User: The target is 50S ribosomal protein L30 from Gemmatimonadota: MARNPVVGRQGPGHRAATIPAESEAKTLDVRQTRSSIGHPDTMRRTLRALGIRHHQQTVRVTNTESIRGMLYKVRHLIEVTPA

The starting nanobody, numbered sequentially, is: QVQLQESGGGLVMTGGSLRLSCAVSGRTSDINIMAWFRQAPGKEREFVSGMMWIIDPTYSADSVKDRFTISRDKTKNTVYLQMNSLKPEDTAVYYCAAQRFGGTLSFPEPEGYSYWGQGTQVTVSS

Structure prediction before any mutation:
């Protein structure tokens, strides 16, 4: 029982991405780190609109209000770093 | 590849309204963002409003966000700019622009846009 595995998609190691503040970075690198399979079509379309076509792909975006809104919608599927 | 043609510019009184159209032709699957920019005499080209082509979030410059609305008609491949409550400072040449996939995704920066129309003049008289 001491080595019981974590079950479910919402385990502690898979939290939503933190999006750097606009003052911290003007551009961001965004990488899809989790599959979009099993998620709503709106999330898959948002990833495509960001320019991400497959798992592990990195794209660069500007850190603006509209793009931050898109990143928020897919925050559980991506990693965001200052560029 | 992608061709853009603006129409609907003209002379209008302060407080009036005008609707610009941008006909989009060619390989529309290449487009990520459609946007309107404007350039007044002696000033730099500035972002007005933009929208994603695949999904419909929009973004507008603070100076126009309560007065201008970008939209599209997917059946006609046409993008619109509805301009209400026009002011003399809105006088400019208005350009339709398209950003293609593959570069840095950005709404306000003209350098991110690969396709441009020839522009349509909007003049707001007092």
């Amino acid at each position: 029982m001491a080595r019981n595995p974590v079950v479910g998609r919402q385990g502690p190691g898979h939290r939503a991405a933190t999006i750097p503040a606009e003052s911290e970075a003007k551009t961001l690198d965004v990488r899809q780190t989790r599959s979009s399979i099993g998620h709503p079509d709106t999330m898959r379309r948002t990833l495509r609109a960001l320019g991400i076509r497959h798992h592990q792909q990195t794209v660069r975006v500007t850190n603006t209000e509209s793009i931050r809104g898109m990143l928020y919608k897919v925050r559980h599927l991506i990693e965001v770093t200052p560029a | 590849q992608v061709q853009l043609q603006e129409s609907g510019g003209g002379l209008v009184m302060t407080g009036g309204s005008l609707r610009l159209s941008c006909a989009v032709s060619g390989r529309t699957s290449d487009i990520n963002i459609m946007a309107w920019f404007r350039q007044a005499p002696g000033k730099e080209r500035e972002f007005v409003s933009g929208m994603m082509w695949i999904i419909d979030p929009t973004y507008s410059a603070d100076s126009v966000k309560d007065r201008f609305t970008i939209s599209r008609d997917k059946t006609k491949n046409t993008v619109y700019l509805q301009m209400n409550s026009l002011k003399p400072e809105d006088t400019a040449v208005y350009y339709c622009a398209a950003q293609r996939f593959g570069g840095t995704l950005s709404f306000p920066e003209p350098e991110g846009y690969s396709y441009w129309g020839q522009g349509t003049q909007v003049t707001v008289s007092s």

Expert: The structures and outcomes here all come from prediction, and no binding was measured.

User: The binder's P57, in CDR2, has no steady target contact. Where does P57I stand against the start in predicted binding?

Expert: Ahead, so it becomes the working design. I57 rests against the target's helical M70, probably adding hydrophobic contact that proline could not make.

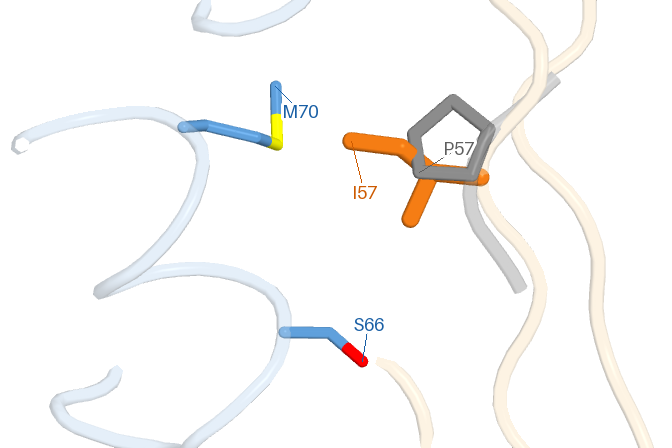
P57I near the target's S66 and M70, with the old side chain gray, the new one orange and target residues blue. Throughout, dashed lines are the polar contacts of just the one model drawn; a bond that most other predictions lack is treated as absent in the text.

User: In CDR3, F101 lies against the target's A49 and G51, and S106 against its T62. How does F101L with S106L change predicted affinity?

Expert: It probably lowers it sharply. The variant has no reliable placement on the target. Losing the ring or crowding T62 could each be responsible.

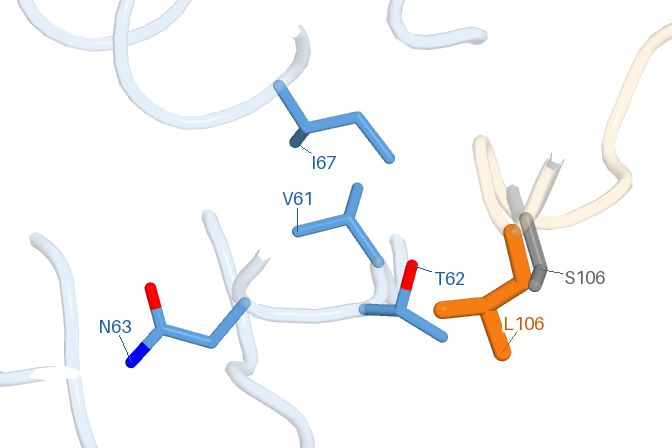
S106L, laid onto the earlier design's pose, near the target's V61, T62, N63 and I67.

User: N32, in CDR1, hydrogen-bonds to the backbone of the target's A49. True or false: pairing N32L with S106M, beside the target's T62, changes predicted binding very little.

Expert: False; it deteriorates badly, and the docking is uncertain. Leucine's side chain cannot make that hydrogen bond, though the bulkier M106 may also contribute.

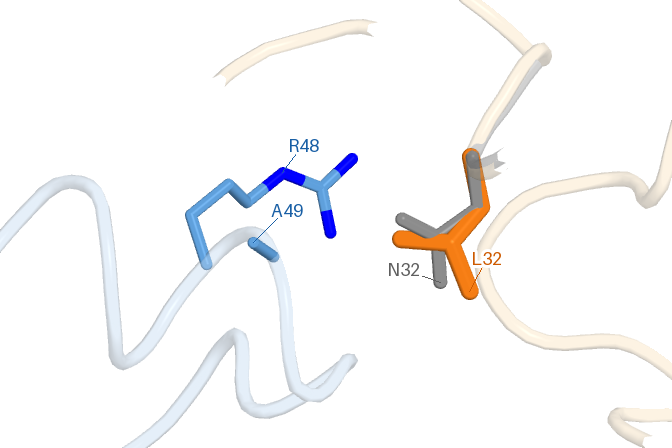
N32L, laid onto the earlier design's pose, near the target's R48 and A49.

User: Y59, in CDR2, grazes the target's S66, while F101 meets its A49 and G51. Rate Y59W with F101Y: helps, hurts, or neutral?

Expert: It is predicted to hurt greatly, leaving no trustworthy arrangement to inspect. Tryptophan may be too large beside S66, but this pair alone cannot show that.

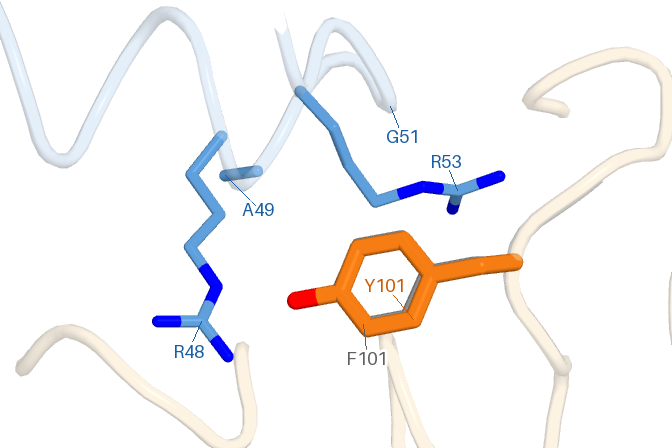
F101Y near the target's R48, A49, G51 and R53.

User: L105, in CDR3, nestles among the target's L50, V61 and I67, and its backbone hydrogen-bonds with R60 and T62. Y59 brushes the target's S66. Classify predicted binding with Y59F and L105F as increased, decreased, or unchanged.

Expert: Greatly decreased, with no dependable binding geometry. A rigid ring may fit poorly in leucine's place, although the lost hydroxyl at 59 could matter too.

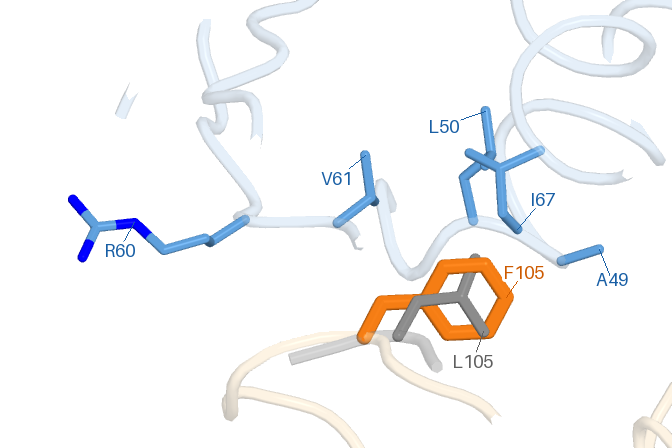
L105F near the target's A49, L50, R60, V61 and I67.

User: Suppose I introduce F101A and T104I. F101 covers the target's A49 and G51, and T104 lies along its R60 and V61 strand. What happens to binding?

Expert: It is expected to fall steeply, and the complex cannot be modelled with confidence. Alanine gives up the ring and isoleucine a hydroxyl; either loss might matter.

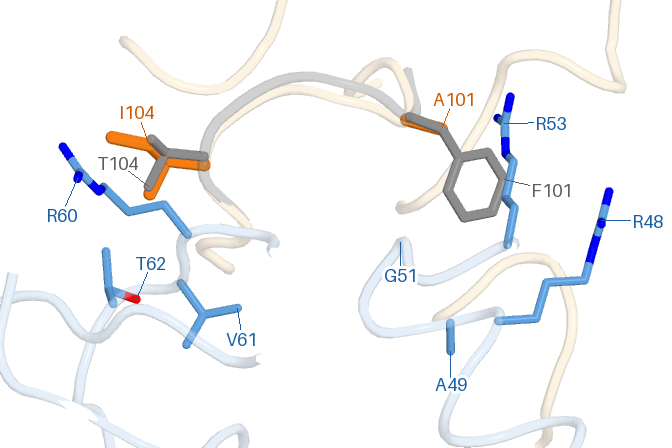
T104I and F101A near the target's R48, A49, G51, R53, R60, V61 and T62.

User: Where does L105M stand against the working design in predicted binding? It replaces the leucine among the target's L50, V61 and I67.

Expert: Behind. M105 keeps those contacts and the backbone bonds, but the binder's N32 loses its hydrogen bond to the target's A49. The longer, more flexible side chain may shift how the binder sits.

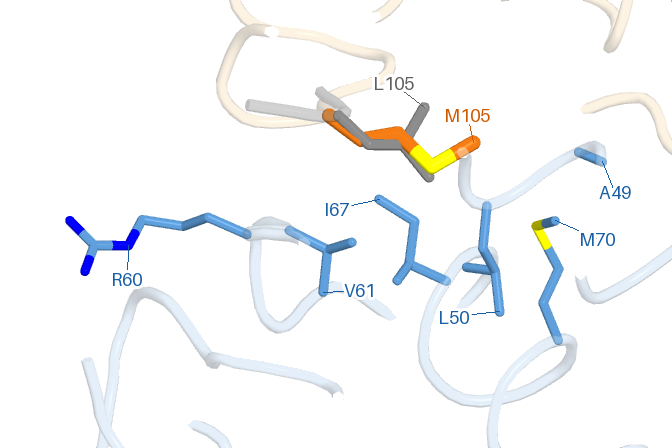
L105M near the target's A49, L50, R60, V61, I67 and M70.

User: I54, in CDR2, leans on the target's helical R48 and A49. How does I54L change predicted affinity?

Expert: It probably leaves it about unchanged, and the working design keeps isoleucine. L54 touches the same residues, suggesting that either hydrophobic shape suits this spot.

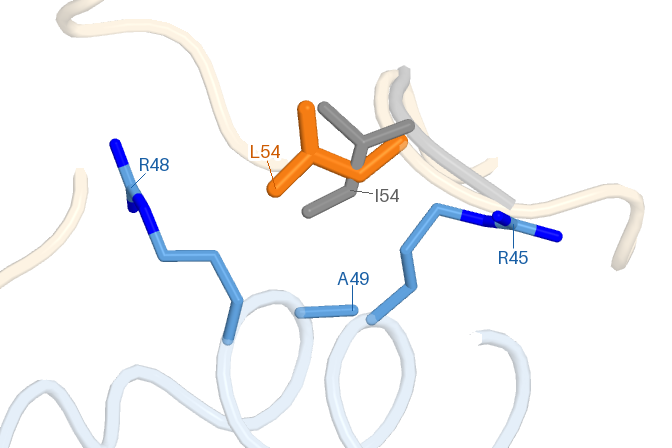
I54L near the target's R45, R48 and A49.

User: Y59 skims the target's S66, and F101 sits against its A49 and G51. True or false: Y59D with F101Y changes predicted binding very little.

Expert: False; it improves, and both swaps enter the working design. D59 makes fuller contact with S66, while Y101 keeps the ring's contacts. A small polar group plausibly suits serine. Neither swap earns the credit alone, but F101Y also accompanied Y59W, which points to tryptophan as the trouble there.

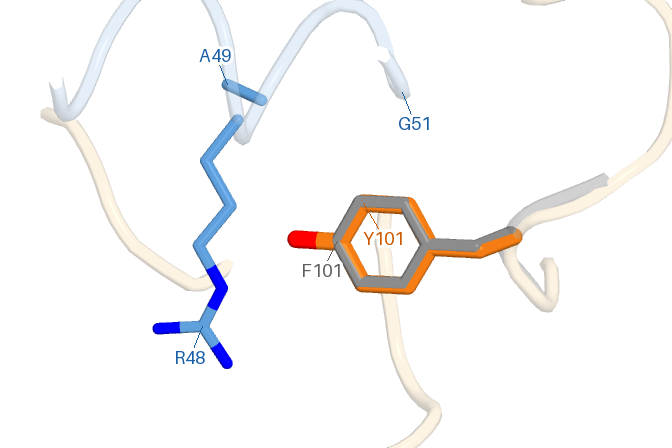
F101Y near the target's R48, A49 and G51.

User: S29, in CDR1, has no steady contact, and Y101 rests on the target's A49 and G51. Rate S29A with Y101G: helps, hurts, or neutral?

Expert: It hurts considerably in the prediction. Neither new residue holds the target, and N32 loses its bond to the target's A49, although the binder's F107 gains contact with S66. The missing ring is the likelier cause, but it is not tested alone.

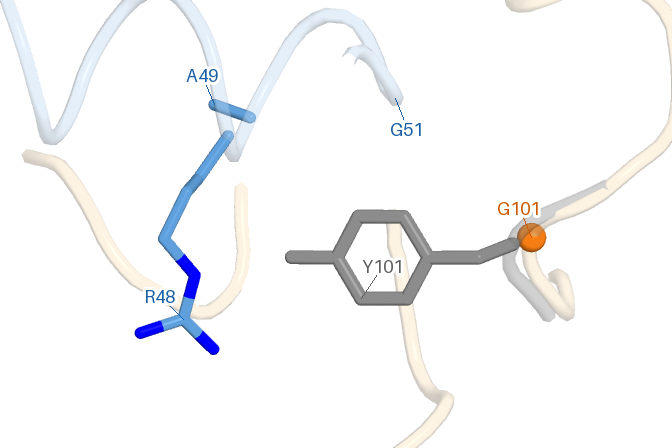
Y101G near the target's R48, A49 and G51.

User: Classify predicted binding with I54R, replacing the isoleucine against the target's R48 and A49, as increased, decreased, or unchanged.

Expert: Decreased. R54 leaves those residues and only grazes the target's R45, while the binder's Y101 loses contact with A49. A positive charge is probably unwelcome beside these arginines.

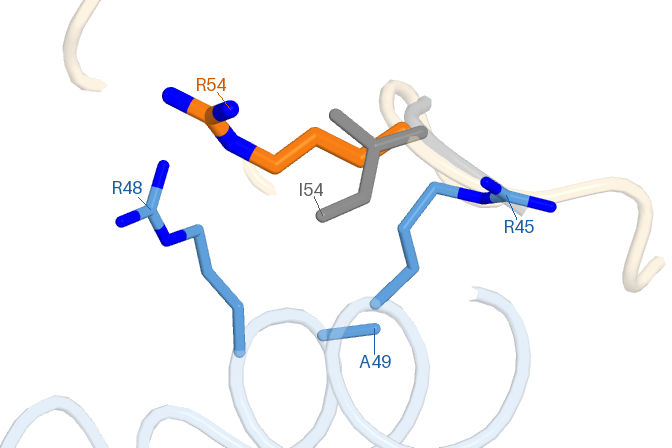
I54R near the target's R45, R48 and A49.

User: Suppose I introduce G103Y and L105I. G103 lightly touches the target's R60, and L105 sits among its L50, V61 and I67. What happens to binding?

Expert: Predicted binding drops markedly. Y103 still only brushes R60. I105 keeps the backbone bonds but no longer reaches I67, and the binder's M52 loses the target's A49. Isoleucine's earlier branching may fill the site poorly, or the loop may need glycine's flexibility.

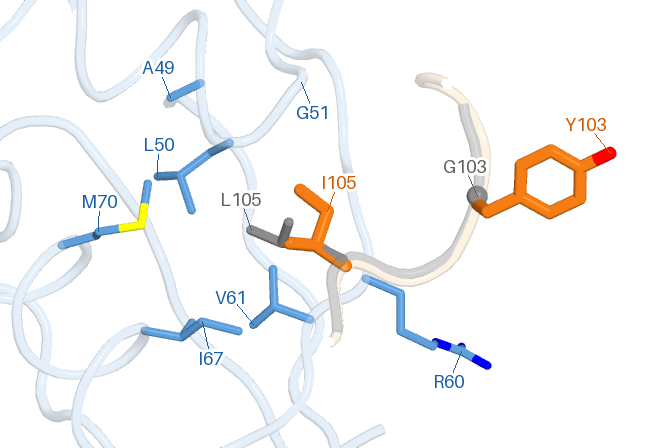
L105I and G103Y near the target's A49, L50, G51, R60, V61, I67 and M70.

User: Q99 and G112, both in CDR3, have no steady target contact. Where does Q99K with G112V stand in predicted binding?

Expert: Ahead, and both join the working design. Neither new residue holds the target, while the binder's M52 loses contact with A49 and its T58 loses a backbone hydrogen bond to S66. The contacts do not explain the gain; an effect on loop shape is one possibility.

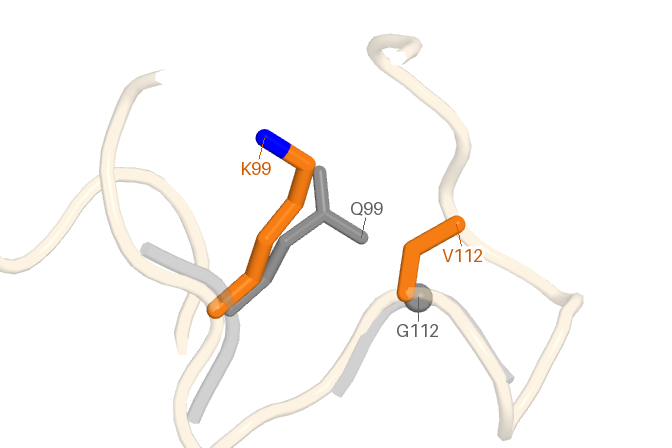
Q99K and G112V, with no target residue close enough to be drawn.

User: D30, in CDR1, makes no lasting contact, and L105 occupies the target's L50, V61 and I67 patch. How does D30E with L105F change predicted affinity?

Expert: It probably lowers it substantially. E30 has no steady contact either. F105 additionally reaches the target's M70 and keeps the backbone-to-backbone pairing, but loses a further hydrogen bond to T62. The binder's I55 loses M70, while M52 regains A49. The ring may be crowding its neighbors, though D30E cannot be excluded.

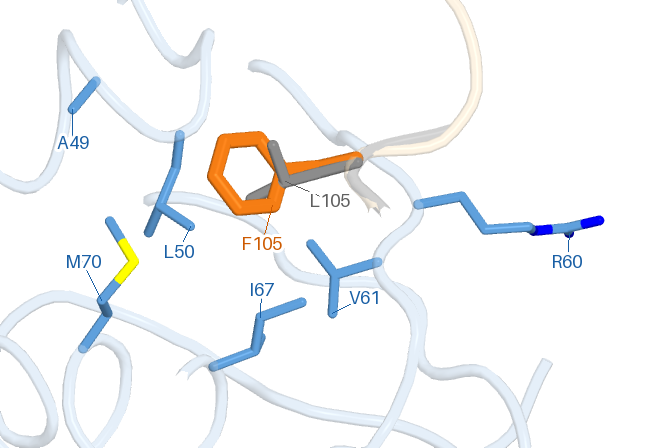
L105F near the target's A49, L50, R60, V61, I67 and M70.

User: T104 meets the target's R60 and V61, and F107, also in CDR3, its I67. True or false: T104I with F107G changes predicted binding very little.

Expert: False; it deteriorates severely, and no convincing complex emerges. Glycine would strip hydrophobic cover from I67, but T104I appears in another variant that fared as poorly, so both remain suspect.

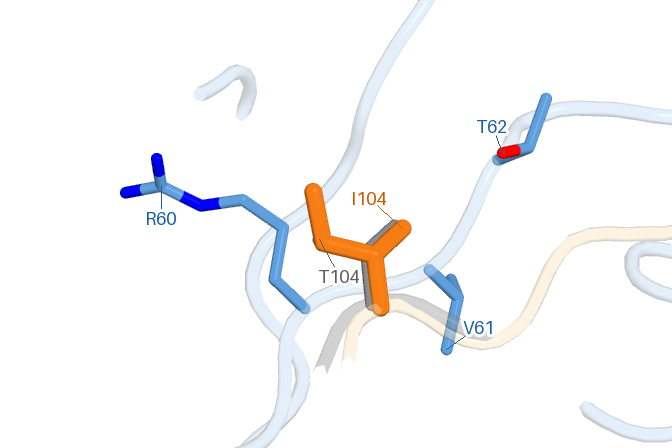
T104I near the target's R60, V61 and T62.

User: I55, in CDR2, touches the target's R45, A49 and M70. Rate I55W: helps, hurts, or neutral?

Expert: It is predicted to hurt badly. W55 lies against the target's T42 and R45, giving up A49 and M70. Tryptophan seems too large for the space between those helical residues.

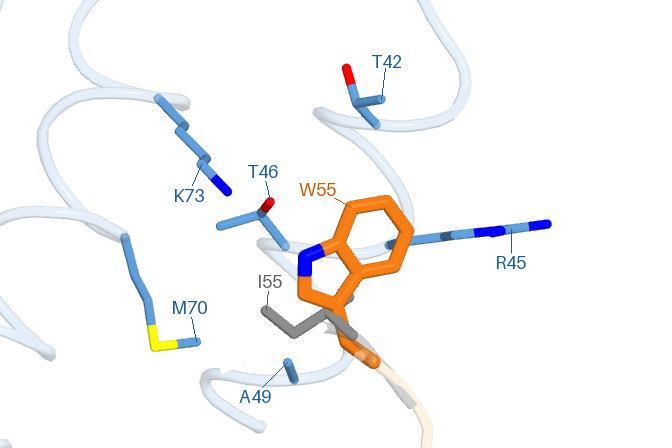
I55W near the target's T42, R45, T46, A49, M70 and K73.

User: T58, in CDR2, just reaches the target's S66, and S106 rests against its T62. Classify predicted binding with T58V and S106H as increased, decreased, or unchanged.

Expert: Strongly decreased. V58 and H106 keep the same contacts, so these offer no explanation. Every variant enlarging S106 fares poorly, which hints at a need for serine, but each carries another swap.

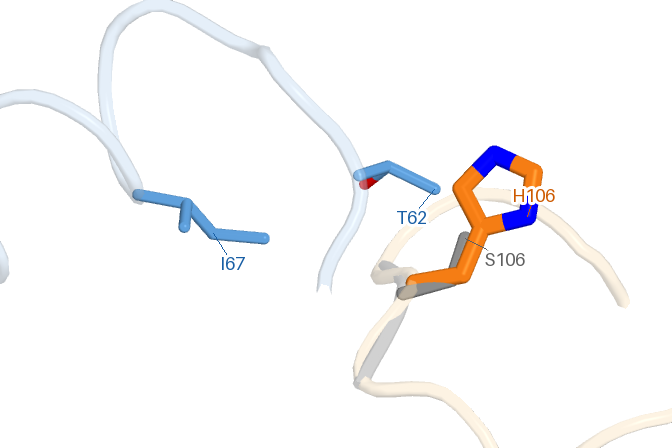
S106H near the target's T62 and I67.

User: Which design is best overall?

Expert: The one carrying P57I, Y59D, F101Y, Q99K and G112V. It is predicted to bind far better than the start, with a confidently modelled interface in which D59 hydrogen-bonds to the target's S66.

Its sequence is: QVQLQESGGGLVMTGGSLRLSCAVSGRTSDINIMAWFRQAPGKEREFVSGMMWIIDITDSADSVKDRFTISRDKTKNTVYLQMNSLKPEDTAVYYCAAKRYGGTLSFPEPEVYSYWGQGTQVTVSS

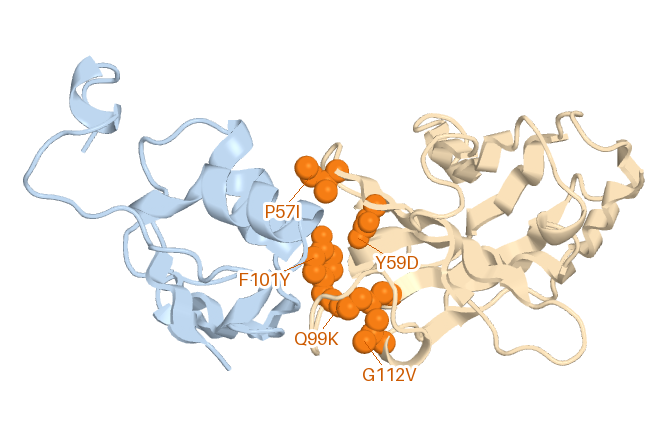
The whole final complex, with the target pale blue, the binder pale orange and side chains that differ from the start as orange spheres.

User: What does this target want from a binder?

Expert: In CDR3, the predictions favor leucine at 105, set among the target's L50, V61 and I67, with its backbone bonded to R60 and T62. The favored design flanks it with small polar T104 and S106, and keeps aromatic rings at 101, over the target's A49 and G51, and at 107, against I67.

In CDR2, they favor medium-sized hydrophobic side chains along the target's helices: isoleucine or leucine at 54 against R48 and A49, isoleucine at 55 bridging A49 and M70, and I57 and M52 on M70. Polar partners complete the interface, with D59 at the target's S66 and CDR1's N32 at the A49 backbone. K99 and V112 are favored together, for reasons the contacts leave open.

The clearest things to avoid are arginine at 54, tryptophan at 55 and methionine at 105. With less certainty, since these swaps come in pairs, the predictions also disfavor removing the rings at 101 or 107, putting tryptophan at 59, enlarging S106, replacing N32 or T104 with hydrophobic residues, and using isoleucine or phenylalanine at 105.